# Reading an Antibody Interface on a DUF424 Domain-Containing Protein

The target was a DUF424 domain-containing protein from Thermoprotei, possibly one domain of it: MAGLFRVKIMNMGEERIVSVCDEELLGKVLVDEKRKIKIRIDEPFYGGDLMELDEALEVISSSTQANLIGNRIVEAAIERGLVIREGVIEIAGVKHTQIILDKV

The binder was an antibody Fv, with a heavy chain (H:) and a light chain (L:); the starting sequences were: VH: QVQLVQSGAEVKKPGASVKVSCKASGYTFTDYNVSWVRQAPGQGLEWMGVILYSGSTRYAQKLQGRVTMTTDTSTSTAYMELRSLRSDDTAVYYCARDVIIGMDVWGQGTTVTVSS VL: DIQMTQSPSSLSASVGDRVTITCRASEDINDNLSWYQQKPGKAPKLLIYAADFLETGVPSRFSGSGSGTDFTLTISSLQPEDFATYYCQQYYFRWTFGQGTKLEIK

Structure prediction before any mutation:
């Protein structure tokens, strides 16, 4: 389940917003028409630095908000206690979650 | 059928609080987010915040500290409480089902009037 | 916060006209953009989601395009019921609406 992840960091004032996708998902579009969900996994949002799992999780845990897409990164975040399974949805078989992390 | 029904109109004095309810029916409540949007007379739409299906909340920056959004999953009802009301909080308040990429079902709106 | 700027703020048009309304985001929002129609005294109605997906029951004369920061709503042939105010809305971070575009009958 290891492998590489794309990690994008955006600073907006005091907010640190992190977007992480499983590396292989970059460039894909996920669509669930019944639920009206469409996620484009594009370079501007998800085309950040390549990282191994532990580094990616450290970046997520230090953020104020994280957007995660991918079965590998989401399951690892659950295992690390950063998100509970009930806070995860699936889009075209791919896990997605948004994490709001308290300040410090 | 998918439906959101809001509580009735409220008249409040400055400094009071208001709590608006939004009852959902016709869908699995816990699969979707709920957003709250208000519209002052003659003005555009102002997003107030969202409560995610996870229970996490995000509020518009200008309302942080004055607003609380909650849900009761046993009754499929969302609530928005706005505290320390001022005259410029006079608006129609909407709840909406948020499907991550848009608000596809809206409540009928709740008029809140704040006057001395 | 991500600011959404609509253009024009208002316009007058005739039944049968082709109308375009633009929306510009202050940051790259990918395709996290929706369009809404609102008539006086009514709740907004979702027209388009994900920049270019037409909501169920919305007439095919409505279409959306764009990605990143620049988005367009097009009505190919105006009908009497299309005179309303139109809002774009981003849902990437702390959802924000454009200021609205009022479409009036000429």
């Amino acid at each position: 389940m290891a492998g590489l992840f794309r990690v994008k960091i955006m600073n907006m004032g005091e907010e640190r917003i992190v977007s992480v996708c499983d590396e292989e998902l970059l460039g894909k579009v996920l669509v669930d028409e019944k639920r009206k969900i469409k996620i484009r996994i594009d370079e501007p949002f998800y085309g950040g630095d390549l990282m191994e799992l532990d580094e990616a999780l450290e970046v997520i845990s230090s953020s104020t908000q994280a957007n995660l897409i991918g079965n590998r990164i989401v399951e690892a975040a659950i295992e690390r206690g950063l998100v509970i399974r009930e806070g995860v949805i699936e889009i075209a078989g791919v896990k997605h979650t948004q994490i709001i992390l308290d300040k410090v | 059928q998918v439906q959101l029904v809001q509580s009735g109109a409220e008249v409040k004095k400055p400094g009071a609080s208001v709590k608006v309810s939004c009852k959902a029916s016709g869908y699995t409540f816990t699969d979707y987010n709920v957003s709250w949007v208000r519209q002052a007379p003659g003005q555009g739409l102002e997003w107030m915040g969202v409560i995610l299906y996870s229970g996490s909340t995000r509020y518009a920056q200008k309302l942080q500290g004055r607003v609380t959004m909650t849900t009761d999953t046993s009754t499929s009802t969302a609530y928005m409480e706005l505290r320390s009301l001022r005259s410029d909080d006079t608006a129609v308040y909407y709840c909406a089902r948020d499907v991550i990429i848009g608000m596809d079902v809206w409540g009928q709106g709740t008029t809140v009037t704040v006057s001395s | 916060d991500i600011q959404m700027t609509q253009s024009p703020s208002s316009l007058s048009a005739s039944v049968g006209d082709r109308v375009t309304i633009t929306c510009r985001a202050s940051e790259d929002i990918n395709d996290n953009l929706s369009w809404y129609q609102q008539k006086p005294g009514k709740a907004p109605k979702l027209l388009i989601y994900a920049a270019d997906f037409l909501e169920t029951g919305v007439p095919s004369r409505f279409s959306g395009s764009g990605s990143g920061t620049d988005f367009t709503l097009t009505i190919s042939s105006l009908q009497p019921e299309d005179f309303a105010t139109y809002y774009c809305q981003q849902y990437y971070f702390r959802w924000t609406f454009g200021q609205g575009t009022k479409l009036e009958i000429k």

Every structure and every effect on binding described here was computed by a prediction model, not measured at the bench. Residues are numbered sequentially along each chain, so antibody numbering schemes do not apply. Residues without a prefix belong to the target.

## The site

The target offered two kinds of surface. One was basic: the strand K36, I37, K38, I39, R40, with R35 beside it. The other was largely hydrophobic, including M10, M12, I17 and F45 on one side and I89, I91 and I100 on another, with the acidic E15 and the polar Q65 among them.

In the starting model, light-chain aromatics L:Y92 and L:F93 covered M10, M12, I17 and F45, while L:R94 paired with E15. The acids L:D31, L:D52 and L:E55 faced the basic strand. The heavy chain reached G87 and I89 through H:Y53, and Q65 and I100 through H:R58.

## The CDR-H2 tip

The first candidate carried H:Y53→D and was predicted to weaken binding relative to the parent sequence, which stayed unchanged. H:Y53 had rested against G87 and I89. The model could not place D53 dependably, so its new contacts are unknown. Losing a large aromatic surface is a plausible reason.

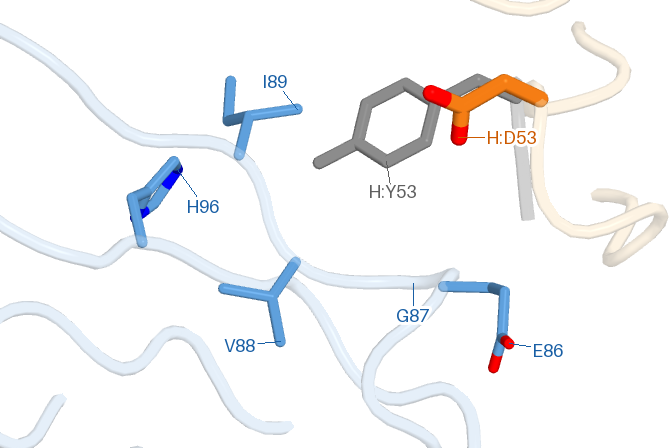
Close-up of H:Y53→D near target residues E86, G87, V88, I89 and H96, with the old side chain in gray, the new one in orange and the target in blue. Each close-up shows one of several predicted models, with close polar atoms joined by dashes; some don't hold up in repeat predictions, and the text doesn't count them.

The next candidate paired H:Y53→D with L:N32→T in CDR-L1, and scored level with the parent sequence, which was kept. The whole binder settled differently: D53 had no lasting contact, H:S54 and H:S56 gained hydrogen bonds to D102, and L:D31 lost its salt bridge with R40. These exchanges may have offset one another, but the pair cannot show what L:N32→T did alone.

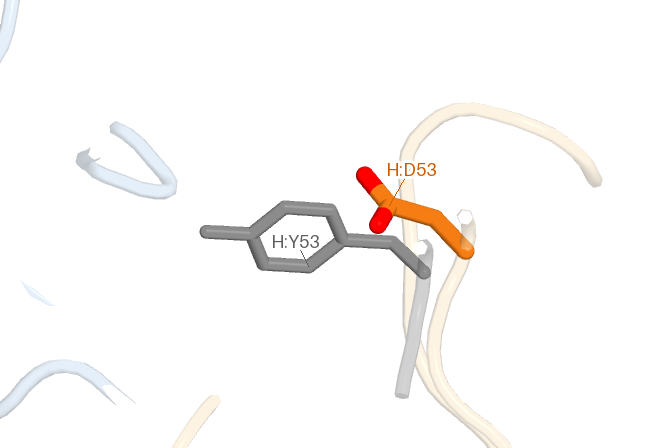
Close-up of H:Y53→D, with the old binder laid onto the new pose and no target residue near enough to be drawn.

## The light-chain loops over the basic strand

A triple candidate, H:S56→T/L:I29→V/L:A50→L, was computed to be unfavorable, and the parent sequence stood. In the parent, L:A50 of CDR-L2 touched K38, H:S56 only grazed I100, and L:I29 of CDR-L1 had no steady contact. None of the three new side chains was placed reliably. The larger leucine may have crowded K38, but the three effects cannot be separated.

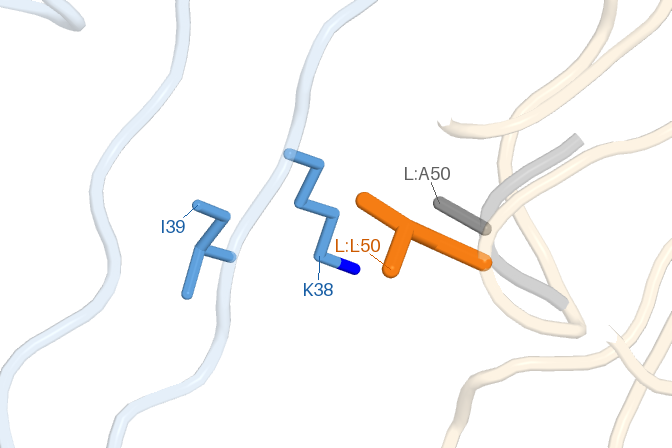
Close-up of L:A50→L near target residues K38 and I39.

L:I29→F was then tried alone. It scored far above the parent sequence and replaced it. Neither isoleucine nor phenylalanine touched the target steadily. The changes lay elsewhere: H:R58 gained a salt bridge with E15, and L:Y49 gained contact with I37 and a hydrogen bond to the backbone of K38. The bulkier aromatic ring probably acted indirectly, through the binder's own shape.

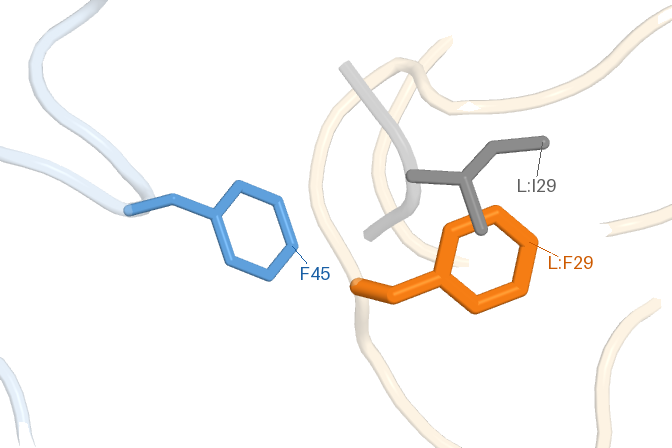
Close-up of L:I29→F near target residue F45.

L:F53→Y/L:F93→Y/L:W95→T followed, and was predicted to weaken binding strongly; the parent sequence was retained. L:F53 in CDR-L2 lost its contacts with K38 and R40. In CDR-L3, position 93 kept I17 but gave up M12 and E15, while position 95 touched nothing steadily before or after. The pose also shifted. Added polarity on two buried-facing rings may have contributed, though no single substitution can be blamed.

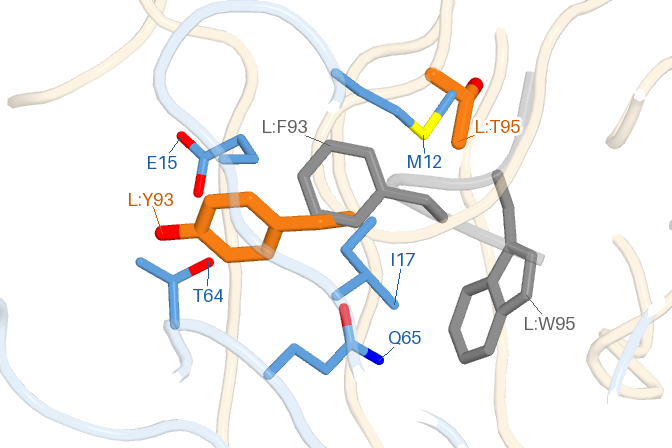
Close-up of L:F93→Y and L:W95→T near target residues M12, E15, I17, T64 and Q65.

With L:N32→V alone, the candidate scored below the parent sequence and was not carried forward. Residue 32 made no steady target contact in either form. However, L:Y49 lost both I37 and its hydrogen bond to the backbone of K38. Replacing a polar side chain with a nonpolar one may have disturbed the loop indirectly.

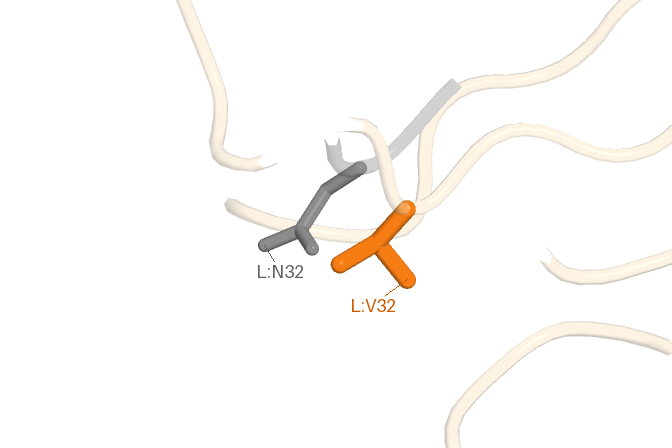
Close-up of L:N32→V, with no target residue near enough to be drawn.

## The rims of CDR-H2 and CDR-L2

H:R58→G/L:E55→R was computed to be favorable, and both substitutions entered the parent sequence. Glycine gave up the salt bridge with E15 and most of the contact with I100. R55 lay only loosely near R35, K36 and I37, where E55 had been just as loosely near K36. On charge alone, neither swap looks helpful, so the contacts do not explain the gain, and the pair does not show which substitution mattered.

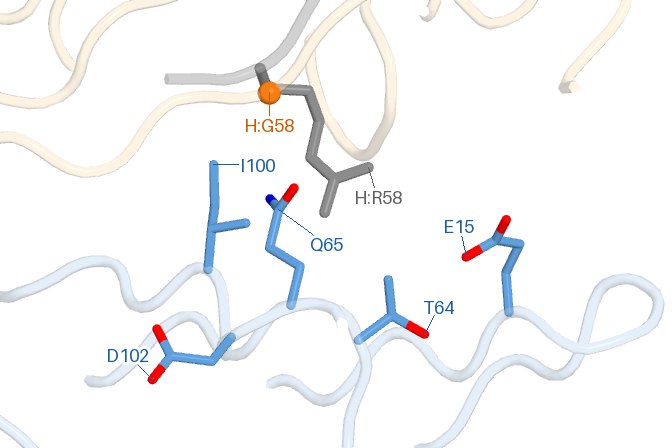
Close-up of H:R58→G near target residues E15, T64, Q65, I100 and D102.

H:Y53→P/H:G58→R was predicted to leave binding about where it was, and the parent sequence kept Y53 and G58. Proline made only slight contact with E86, G87 and I89, where tyrosine had also covered V88 and T97. Meanwhile R58 regained its salt bridge with E15 and contact with I100. The charge pairing may have compensated for the lost aromatic surface.

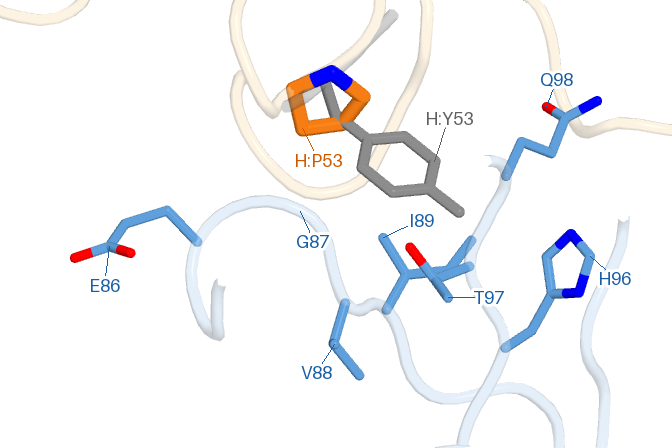
Close-up of H:Y53→P near target residues E86, G87, V88, I89, H96, T97 and Q98.

One residue earlier in the same loop, H:L52→D scored below the parent sequence, which was retained. H:L52 had covered Q98 and I100; D52 merely grazed G87. The hydrogen bond from H:N33 to Q98 also disappeared, and H:Y53 moved from G87 and I89 to E86. An acid is a poor replacement for a hydrophobic side chain beside I100, which likely explains the loss.

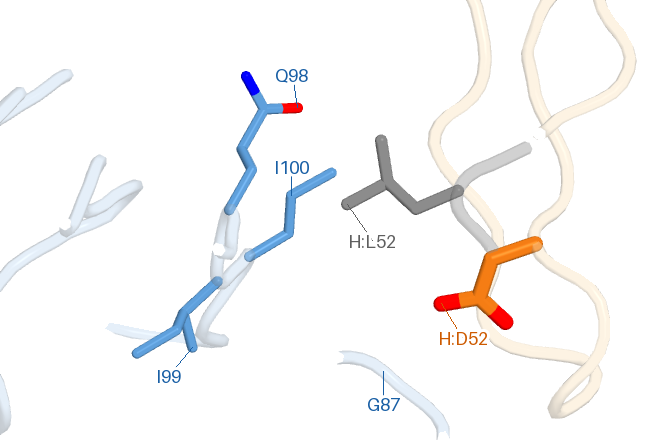
Close-up of H:L52→D near target residues G87, Q98, I99 and I100.

## Aromatics and charges around the basic strand

H:Y32→R/L:D52→L/L:Y92→F was predicted to weaken binding strongly, so the parent sequence held. H:Y32 in CDR-H1 had lain against R35, L:D52 had formed a salt bridge with R40, and L:Y92 had covered M10 and I17 while its backbone bonded to Q65. The new side chains were not placed dependably. Removing an acid opposite R40 and adding a positive charge near R35 both look unfavorable, but their shares are unknown.

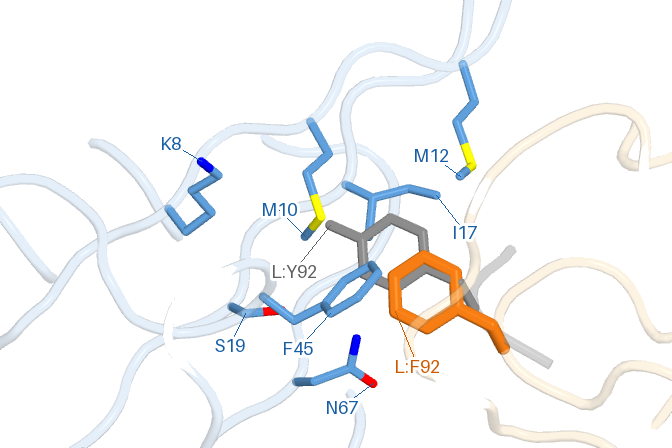
Close-up of L:Y92→F near target residues K8, M10, M12, I17, S19, F45 and N67.

L:N30→M, a single substitution in CDR-L1, was computed to be neutral and was not adopted. Asparagine's hydrogen bond to K8 gave way to methionine's contacts with P44 and F45. A polar contact was apparently traded for a hydrophobic one of similar worth.

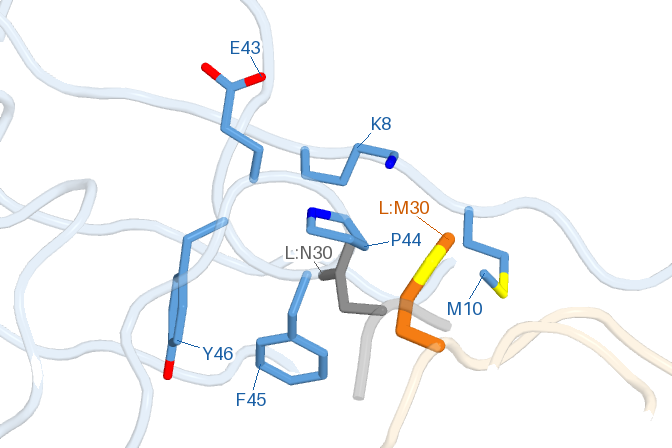
Close-up of L:N30→M near target residues K8, M10, E43, P44, F45 and Y46.

H:Y32→S/H:L52→F/L:R55→E scored far below the parent sequence, which remained in place. S32 lost R35, whereas F52 still covered Q98 and I100, and E55 gained a salt bridge with K36. That gain did not rescue the candidate. L:Y49 also lost I37 and its bond to the backbone of K38. Serine's small size may explain the lost R35 contact, but not necessarily the whole decline.

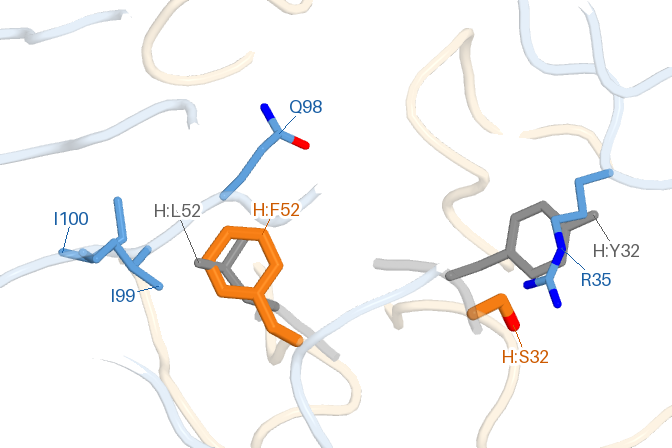
Close-up of H:L52→F and H:Y32→S near target residues R35, Q98, I99 and I100.

L:Y49→W, at a framework position facing the strand, was predicted to weaken binding, and tyrosine stayed. Both residues contacted I37 and K38 and bonded to the backbone of K38. The listed contacts therefore do not explain the result; tryptophan's greater size is one possible cause.

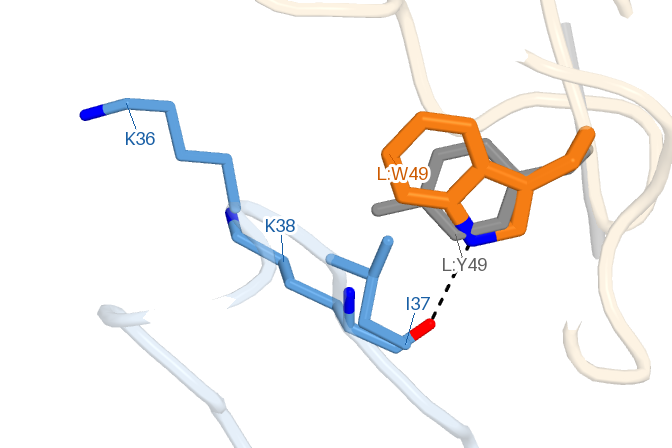
Close-up of L:Y49→W near target residues K36, I37 and K38.

## Both chains across the hydrophobic surface

H:N33→R/L:N30→L/L:F93→H was computed to be unfavorable, leaving the parent sequence as it was. R33 kept the hydrogen bond to Q98, and L30 exchanged K8 for P44 and F45. H93 bonded to Q65 but no longer covered M12 or T64. Histidine's greater polarity may suit this hydrophobic patch poorly, though the triple does not isolate it.

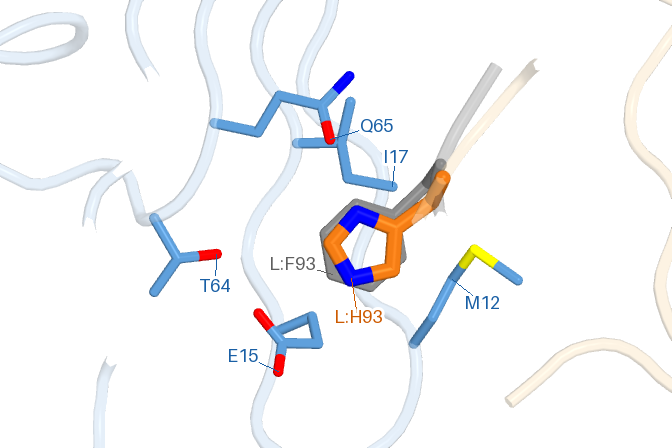
Close-up of L:F93→H near target residues M12, E15, I17, T64 and Q65.

H:Y32→M scored below the parent sequence and was set aside. Methionine still touched R35, and H:I100 even gained I89, so contacts alone do not account for the drop. Loss of an aromatic ring beside a positive charge is a possible reason.

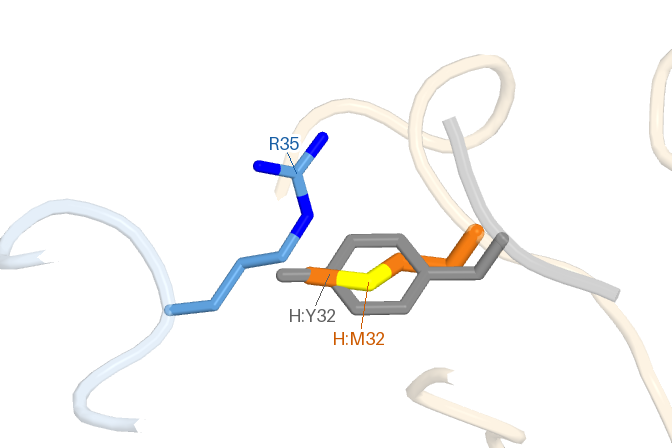
Close-up of H:Y32→M near target residue R35.

H:I100→V/L:Y49→L/L:Y92→E was predicted to weaken binding strongly, and none of it was kept. In CDR-H3, V100 held H96 but lost I39 and I91. L49 lost its bond to the backbone of K38, and E92 left M10 and I17 for F45. Placing a charge on a hydrophobic patch was probably costly, but all three substitutions may have contributed.

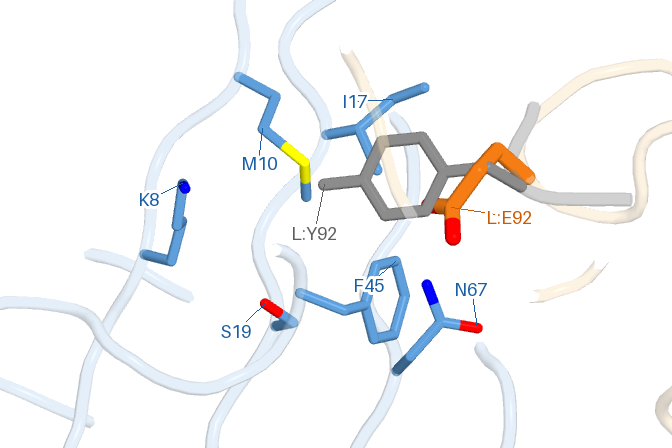
Close-up of L:Y92→E near target residues K8, M10, I17, S19, F45 and N67.

H:G58→R/L:N30→M/L:N32→V was computed to be favorable, and all three substitutions joined the parent sequence. R58 formed a salt bridge with E15, a hydrogen bond to Q65 and contact with I100. M30 covered K8, M10, P44 and F45, and V32 now met F45. L:D31 lost its salt bridge with R40. The added hydrophobic cover around F45 may have helped, but the credit belongs to the combination.

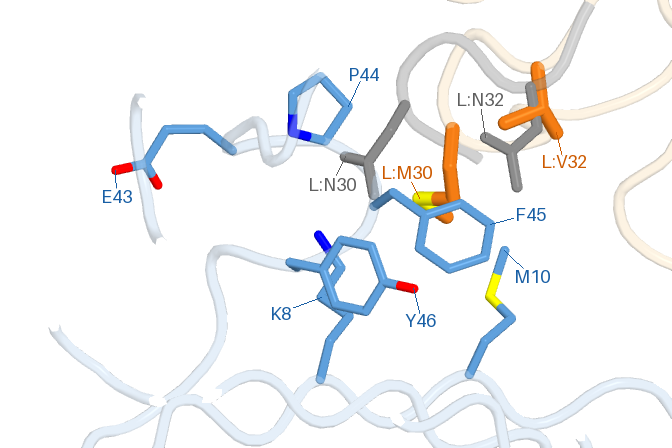
Close-up of L:N30→M and L:N32→V near target residues K8, M10, E43, P44, F45 and Y46.

## The overall best sequence

That candidate was the overall best, predicted to bind far more strongly than the start. It differed by L:I29→F, L:N30→M, L:N32→V and L:E55→R; H:58 had returned to its original arginine. Its sequences were: VH: QVQLVQSGAEVKKPGASVKVSCKASGYTFTDYNVSWVRQAPGQGLEWMGVILYSGSTRYAQKLQGRVTMTTDTSTSTAYMELRSLRSDDTAVYYCARDVIIGMDVWGQGTTVTVSS VL: DIQMTQSPSSLSASVGDRVTITCRASEDFMDVLSWYQQKPGKAPKLLIYAADFLRTGVPSRFSGSGSGTDFTLTISSLQPEDFATYYCQQYYFRWTFGQGTKLEIK

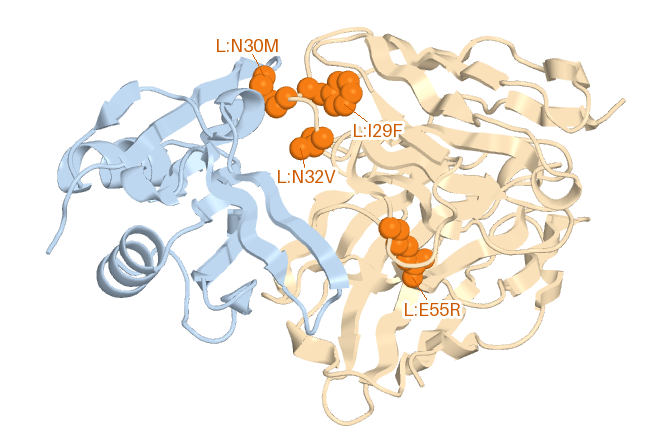
The whole final complex, with the target in pale blue, the binder in pale orange and the side chains that differ from the start as orange spheres.

## What this target wants from a binder

The predictions favored aromatic light-chain residues over the hydrophobic patch: tyrosine at L:92 against M10, M12, I17 and F45, and phenylalanine at L:93 against M12 and I17. Their replacements fell only within groups, so the individual costs remain uncertain. Evidence for tyrosine at L:49 was firmer, since tryptophan alone was unfavorable. Phenylalanine at L:29 had the clearest support of all, despite touching nothing steadily.

On the heavy chain, leucine at H:52 suited Q98 and I100, and aspartate there was unfavorable. Tyrosine at H:32 was preferred beside R35. Tyrosine at H:53 was better than aspartate in the direct comparison, but paired changes blurred that preference.

Charge mattered where partners were clear. L:D52 faced R40 and L:R94 faced E15, though the latter was never varied. Arginine at H:58 could also pair with E15, yet glycine appeared in a favorable pair, so arginine was not strictly required. Arginine at L:55 came with a gain that its contacts do not explain.

Methionine at L:30 was neutral alone, and valine at L:32 was unfavorable alone in an earlier parent sequence; both appeared in the best combination. Such positions are best judged in context. The predictions advise against acids at H:52 and, less certainly, at L:92, and against giving up the aromatic ring at H:32.